# Mutational analysis of a minibinder against a response regulatory domain

The target is a response regulatory domain-containing protein from an unclassified Candidatus Omnitrophota bacterium, and the sequence used may represent a single domain of it.

Target sequence: MAKRILVIDDSRLNLGIISQALSQAGFEVATANNGNEGLEKFKKEKIDLVILDLILPGLDGFGFLQICKNDPLIKHIPVIVLTGRDSLEEIEKTKRLGALECFVKHRMPPNKIKDYIKSYFNQWK

The starting binder has 91 residues: SMSQEEKDAYLRRAARALLFLLRRGLGEDETFDAYWYAFYRQARRLRRGLRPDRDPFYEFDEDEDDAELEELFERLSPEDIRAFARDLEAA

Computed backbone of the complex, before any changes:
């Protein structure tokens, strides 16, 4: 049964690149280009993992994390944060808010994100 | 110095190379990763007013048989590509 990944990022190019890499690895992919759309899909669809950009129009990534990690129906679902900023304060904040990991985008090409996610799910074979 | 149009054309070609590699070389992580890092570095140089110091992105011919890639690129504006490149700058 294919795992379903929700990718939330306001960059259409990044959504396309990440979606392609994950789809080619056998994942189902849902996308959202703002935090509110992302939250709506997260609650309506059976999502197994979220990839979240911190900088989003409207509801930003920190707000998204806070809402989803206080929702007992979805708080257990892992959230990986991708940020364009190499800020220890922001990385620490995402971890305090309950993110599984926080990666800096330029250090994590989509193929490496794909490999991380595959390894994550393979730990439970 | 390069005009904005020249910068946009360069970055669009670089982004196209990334997507082309991804769609054609699914298991070729080292090559894709190298182009990802090169894209970031060249985008940063362009924002700082420098010319590109690498030209690996011109080695890929357009693949007219990849309609999905072409449809993606027809929908992308220069601003979409600049936003992606800016997102990679905050190191």
């Amino acid at each position: 049964m294919a795992k379903r990944i929700l990718v939330i990022d306001d960059s259409r190019l990044n959504l396309g690149i990440i979606s392609q890499a994950l789809s080619q690895a056998g994942f189902e992919v849902a996308t959202a280009n703002n935090g509110n759309e992302g939250l709506e899909k997260f609650k309506k669809e059976k999502i197994d993992l979220v990839i979240l950009d911190l900088i989003l129009p409207g509801l930003d990534g920190f707000g998204f994390l806070q809402i989803c990690k206080n929702d007992p129906l979805i708080k257990h679902i892992p959230v990986i944060v991708l940020t364009g900023r190499d800020s220890l304060e922001e990385i620490e904040k995402t971890k305090r808010l309950g993110a599984l990991e926080c990666f800096v985008k330029h250090r994590m090409p989509p193929n490496k994100i794909k490999d991380y996610i595959k390894s994550y799910f393979n730990q439970w074979k | 110095s390069m005009s904005q149009e020249e910068k946009d054309a360069y970055l669009r070609r670089a982004a196209r190379a990334l997507l082309f590699l991804l769609r054609r070389g699914l298991g070729e992580d080292e090559t894709f990763d190298a182009y990802w890092y090169a894209f970031y570095r060249q985008a940063r140089r362009l924002r700082r007013g420098l010319r590109p110091d690498r030209d690996p992105f011109y080695e890929f011919d357009e693949d007219e048989d990849d309609a999905e890639l072409e449809e993606l690129f027809e929908r992308l504006s220069p601003e979409d590509i600049r936003a992606f490149a800016r997102d990679l700058e905050a190191a």

The site on the target comprises a helical face from Arg12 to Gln24, a stretch from Lys105 to Asp115 that includes Pro109 and Pro110, and an acidic cluster of Asp9, Asp10 and Asp53, along with the Gly84 loop. All structures and effects on binding described here come from a prediction model and its scoring of the interface, not from measurement.

## Step 1: Leu19Asp

Leu19, in the binder's first helix, rests against the target's Leu13 and Ile17. With aspartate here, the design is far inferior by the score, and the starting sequence remains the running best. The model cannot place the mutant reliably, probably because a carboxylate is costly to bury against hydrocarbon side chains.

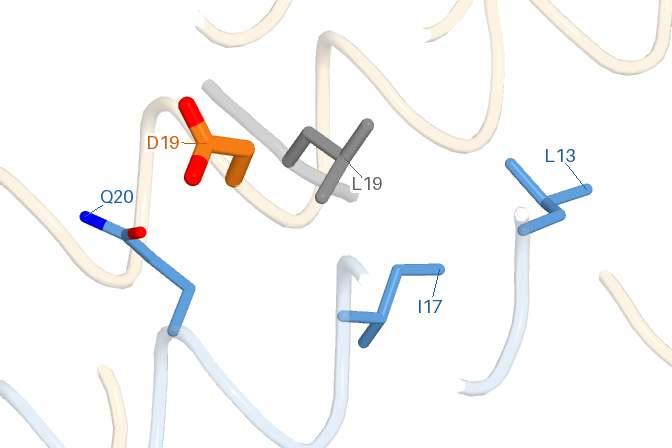
Binder mutation Leu19Asp, with the old side chain in gray, the new one in orange and target residues Leu13, Ile17 and Gln20 in blue. Throughout, dashed lines are the polar contacts of just the one model drawn; the text goes by what most predictions agree on, which may be fewer bonds.

## Step 2: Tyr40Glu

Tyr40, in the binder's second helix, lies against target His106. Glutamate leaves the score essentially unchanged and is not adopted. It still meets His106, suggesting that this contact needs no aromatic ring, although the binder loses its Asp80 salt bridge and Ala90 backbone hydrogen bond elsewhere.

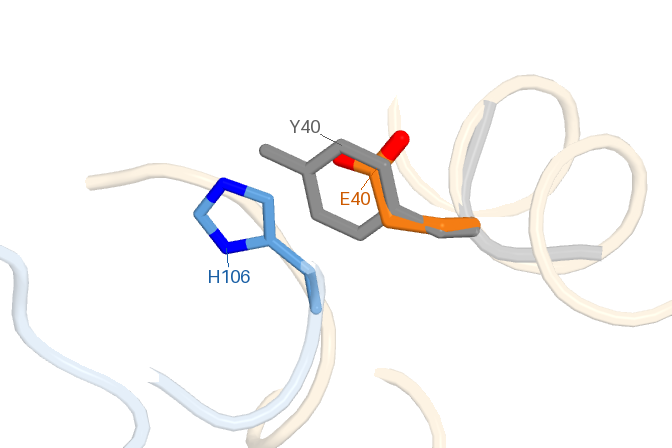
Tyr40Glu beside target His106.

## Step 3: Asp80Ser + Ala90Val

Binder Asp80 forms a salt bridge with target Arg12, while binder Ala90 touches target Gly84 and shares a backbone hydrogen bond with it. The double mutant is inferior by the score and is discarded. Its binding geometry is uncertain. Removing the charge pair or crowding the target loop with a branched side chain could each be responsible.

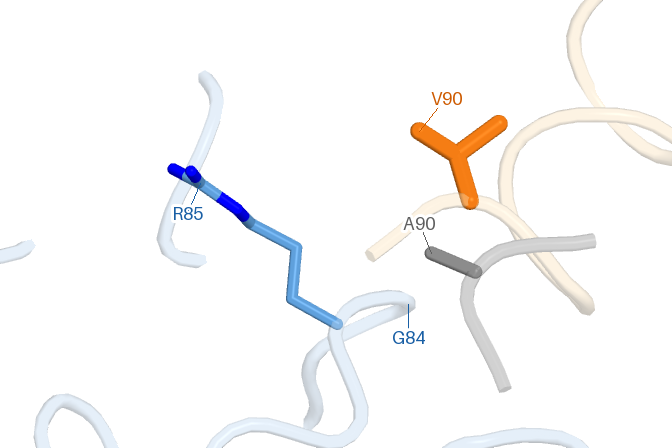
Ala90Val beside target Gly84 and Arg85.

## Step 4: Leu26Gly + Asp87Lys

Leu26, in a binder loop, has no persistent target contact. Asp87, in the fourth helix, pairs with target Lys105 but also sits near the like charges of target Asp9 and Asp53. By the score, this combination is superior, and it becomes the running best.

Lys87 forms salt bridges with the target's Asp9, Asp10 and Asp53 and a hydrogen bond to its Ile55 backbone, while Gly26 only grazes target Gln24. Complementing the acidic cluster plausibly outweighs the new repulsion from Lys105, though neither mutation is tested alone.

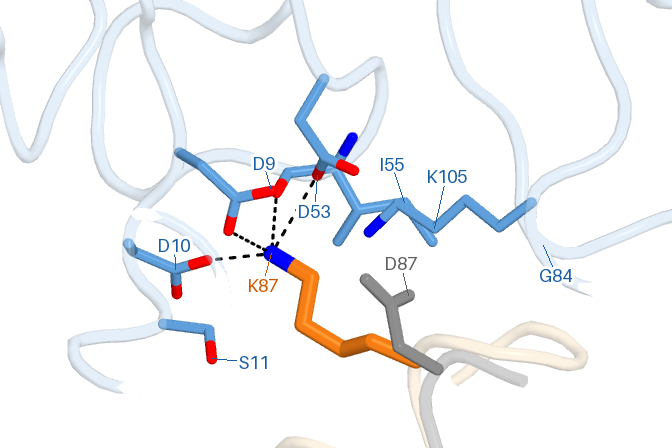
Asp87Lys among target Asp9, Asp10, Asp53, Ile55 and Lys105.

## Step 5: Leu22Phe + Tyr37Met

Binder Leu22 nestles among the target's Ile17, Gln20 and Ala21 and makes a backbone hydrogen bond with its Gln24. Binder Tyr37 covers target Arg107 and Pro109. The score marks the pair as far inferior, so neither is kept. No dependable complex emerges; phenylalanine may be too bulky, and methionine may poorly replace a flat ring.

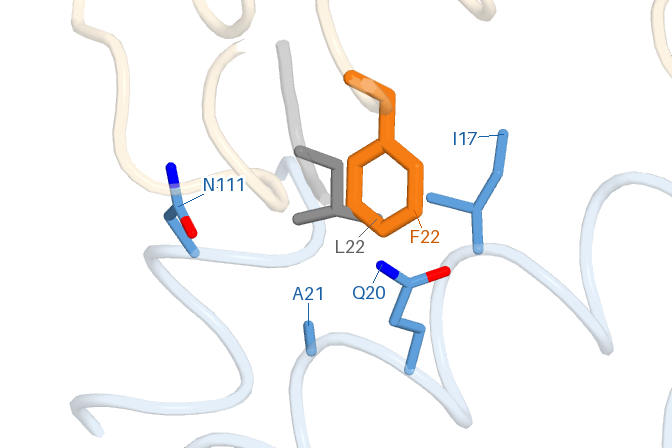
Leu22Phe with target Ile17, Gln20, Ala21 and Asn111.

## Step 6: Leu22Phe + Leu76Ile

The same replacement of Leu22 now accompanies a mutation of binder Leu76, a loop residue that brushes target Arg12 and Leu13. This variant is inferior by the score and is set aside. Phe22 retains the leucine's packing partners and Ile76 meets Leu13, but binder Arg23 loses its contacts with target Gln20 and Gln24. The larger ring may displace its neighbour, although Ile76 could contribute.

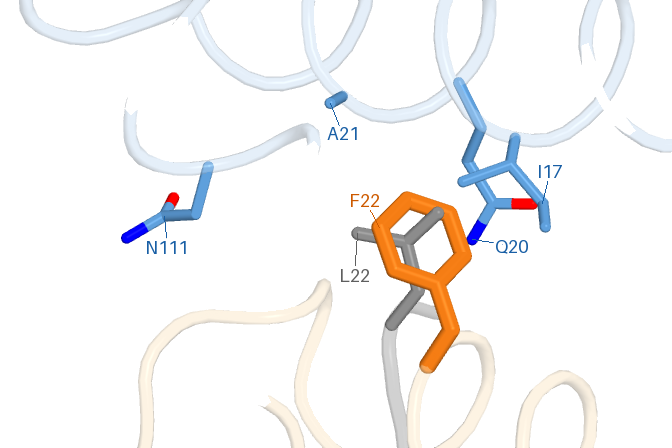
Leu22Phe against target Ile17, Gln20 and Ala21.

## Step 7: Leu19Met

In the running best, binder Leu19 contacts only target Ile17. Methionine proves superior by the score and is carried forward. It spans the target's Gly16, Ile17 and Gln20, and binder Phe73 gains a contact with target Leu13. A longer, flexible chain seems to cover this surface more fully while keeping the nonpolar character that aspartate lacks.

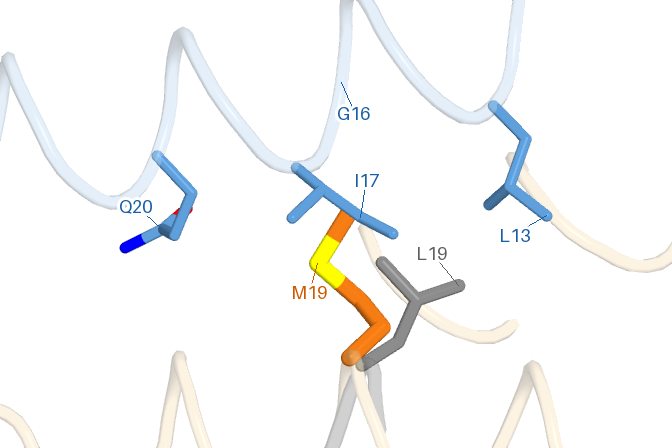
Leu19Met with target Leu13, Gly16, Ile17 and Gln20.

## Step 8: Gly26Asp + Phe73His

Binder Gly26 skims target Gln24, and Phe73, in the binder's third helix, leans on target Leu13. Together the mutations are inferior by the score, and the running best stands. Neither new residue holds a lasting target contact, and Met19 abandons its three partners for Leu13. The more polar histidine may loosen this hydrophobic cluster, but an effect of Asp26 on the loop cannot be excluded.

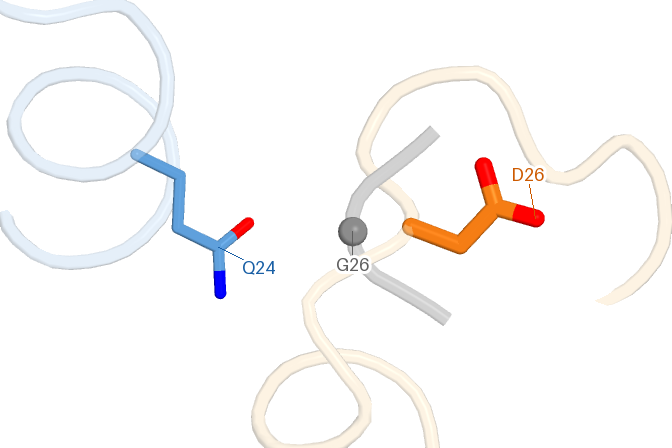
Gly26Asp near target Gln24.

## Step 9: Phe32Leu + Phe84Leu

Binder Phe32 sits against target Pro110 and Asn111, and binder Phe84 against target Leu13, Asn14 and Ile17. Exchanging both for leucine gives a design far inferior by the score, which is dropped. The model finds no convincing arrangement of the chains. Leucine stays hydrophobic but presumably leaves space unfilled at one or both positions.

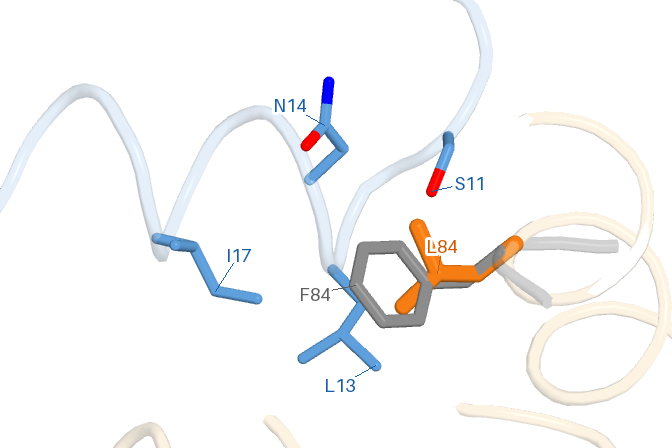
Phe84Leu with target Ser11, Leu13, Asn14 and Ile17.

## Step 10: Asp33Tyr

Asp33, in the binder's second helix, touches target Pro109 and forms a salt bridge with target Lys112. Tyrosine is far inferior by the score, so aspartate stays. The ring contacts both partners but cannot supply the charge pair. Binder Trp36 also loses target Ile17 and its hydrogen bond to the Lys105 backbone, while binder Tyr37 loses target Arg107, suggesting that the added bulk unsettles the helix's fit.

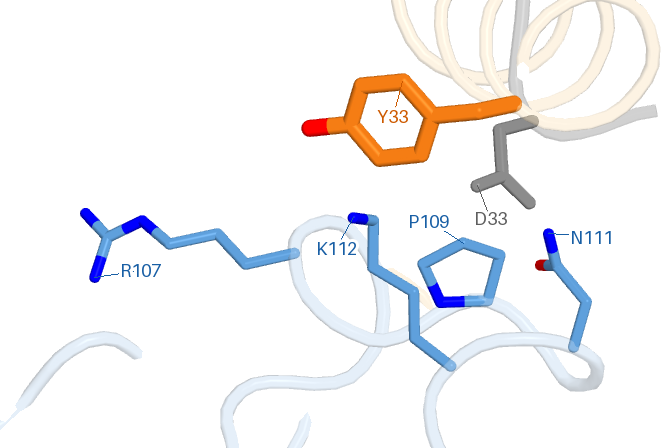
Asp33Tyr with target Arg107, Pro109, Asn111 and Lys112.

## Step 11: Leu76Phe + Phe84Glu

Binder Leu76 now rests on target Arg12, while Phe84 still covers target Leu13, Asn14 and Ile17. The result, far inferior by the score, is not retained. Its placement on the target is unresolved. Introducing a charge into a largely nonpolar contact is a likely cause, though Phe76 may share the responsibility.

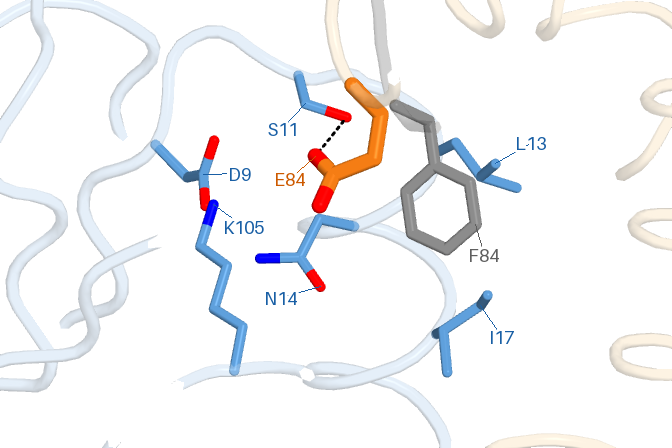
Phe84Glu with target Asp9, Leu13, Asn14, Ile17 and Lys105.

## Step 12: Glu59Asp + Leu72Phe

Neither Glu59, in a binder loop, nor Leu72, in the third helix, consistently reaches the target. This pair is far superior by the score and becomes the running best.

Phe72 extends to target Leu13 and Gly16, and binder Leu88 gains a contact with target His106; Asp59 remains outside the interface. Because glycine has no side chain, it leaves room for a ring to lie close to the target helix. That makes Phe72 the likelier source of the gain, although it is not isolated.

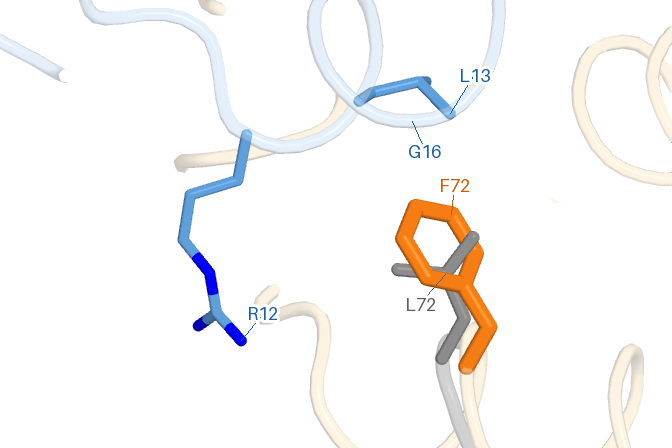
Leu72Phe with target Arg12, Leu13 and Gly16.

## Step 13: Ala15Val + Arg23Lys

Binder Ala15 lightly contacts target Leu13, and binder Arg23 both lies along and hydrogen-bonds to target Gln20. Judged by the score, the variant is far inferior, and it is discarded. Val15 meets Leu13 more fully, and Lys23 still touches Gln20 but trades that hydrogen bond for a backbone one with target Gln24. Binder Met19 loses target Gly16 and Gln20, and binder Phe73 loses Leu13. Crowding by valine or loss of the guanidinium group could underlie this rearrangement.

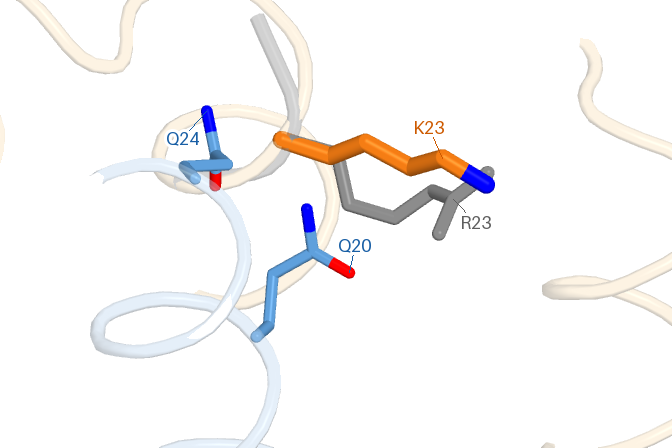
Arg23Lys with target Gln20 and Gln24.

## Step 14: Leu22His

Binder Leu22 still occupies its place among target Ile17, Gln20 and Ala21. Histidine is far inferior by the score, leaving the running best unchanged. The model settles on no credible binding mode. Together with the phenylalanine variants, this suggests a preference for an aliphatic side chain over a ring, particularly a polar one.

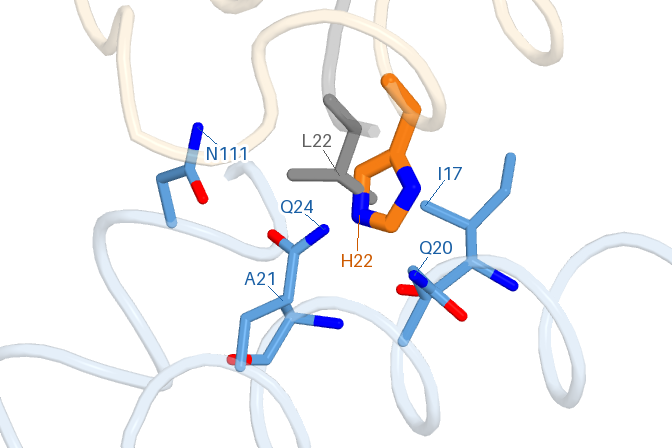
Leu22His with target Ile17, Gln20, Ala21 and Gln24.

## Step 15: Phe32Met + Tyr37Gln

Binder Phe32 and Tyr37 cover the target's Pro110 and Asn111, and Arg107 and Pro109, respectively. The double mutant comes out inferior by the score and is not adopted. Met32 keeps both partners, whereas Gln37 exchanges its packing for a hydrogen bond to the target His106 backbone, and binder Asp33 leaves Pro109. New contacts from binder Leu22 and Trp36 apparently do not compensate for the loss of rings against the prolines.

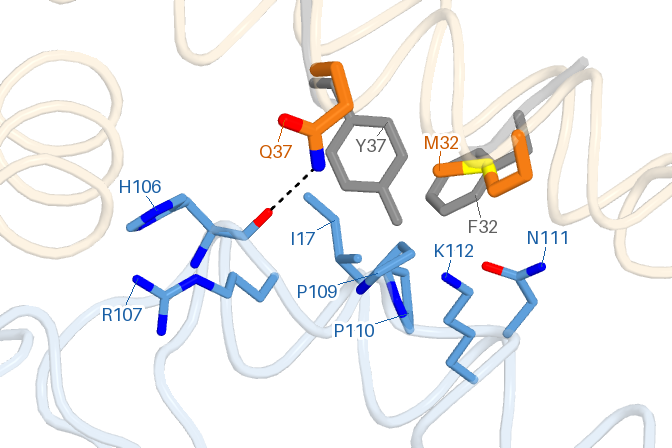
Phe32Met + Tyr37Gln with target His106, Arg107, Pro109, Pro110 and Asn111.

## Step 16: Tyr40Phe + Phe84Met

Binder Tyr40 adjoins target His106, and Phe84 lies on target Leu13, Asn14 and Ile17. The score rates this pair inferior, so the running best is kept. Both replacements preserve their partners, so local contacts do not explain the result. Elsewhere, despite some new contacts, binder Arg75 and Asp80 lose their bonds to target Arg12, and binder Leu88 leaves target Lys105. Since position 40 tolerates even glutamate, Met84 is the more probable cause.

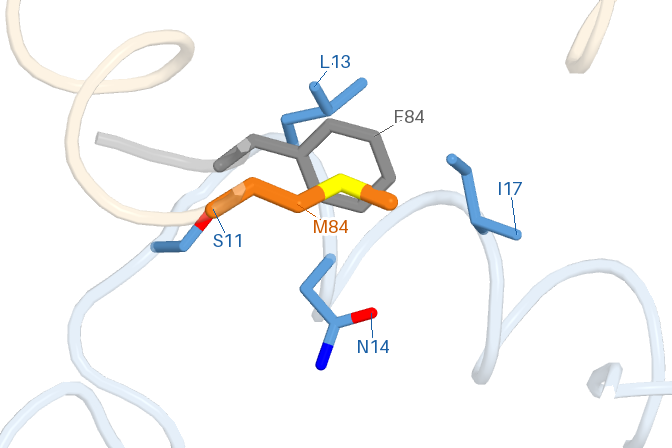
Phe84Met with target Ser11, Leu13, Asn14 and Ile17.

## The resulting design

The best design overall comes from step 12 and carries Leu19Met + Leu26Gly + Glu59Asp + Leu72Phe + Asp87Lys. It is far superior to the start by the score, and its interface is predicted with confidence.

Final sequence: SMSQEEKDAYLRRAARALMFLLRRGGGEDETFDAYWYAFYRQARRLRRGLRPDRDPFYDFDEDEDDAELEEFFERLSPEDIRAFARKLEAA

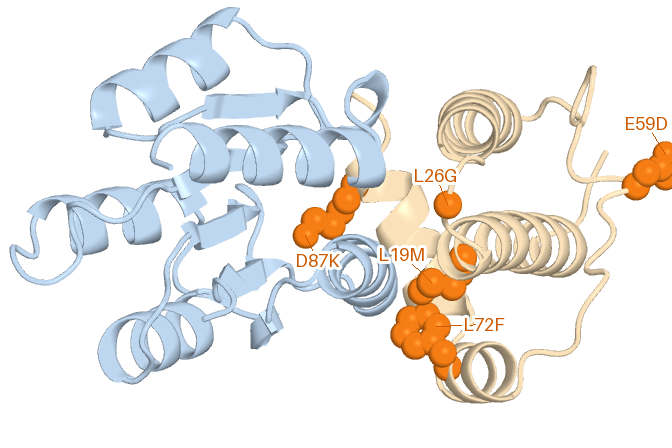
The final complex, with the target in pale blue, the binder in pale orange and side chains that differ from the start as orange spheres.

## What the target asks of a binder

The predictions favor broad nonpolar coverage of the target helix around Leu13, Gly16, Ile17 and Ala21, supplied by methionine at binder position 19, leucine at 22 and phenylalanine at 72, 73 and 84. Against the target's Pro109 and Pro110, they favor keeping the binder's aromatic Phe32, Trp36 and Tyr37, although Trp36 is never varied and the others change only in pairs.

Around these patches, the favored designs match the target's polar groups: binder Lys87 faces the acidic cluster, Asp33 pairs with target Lys112, Asp80 with target Arg12, and Arg23 hydrogen-bonds to target Gln20. Binder position 40 appears permissive.

The clearest changes to avoid, each predicted to weaken binding on its own, are aspartate at 19, histidine at 22 and tyrosine at 33. Paired mutations also argue, less directly, against phenylalanine at 22 and against smaller or charged replacements for Phe84.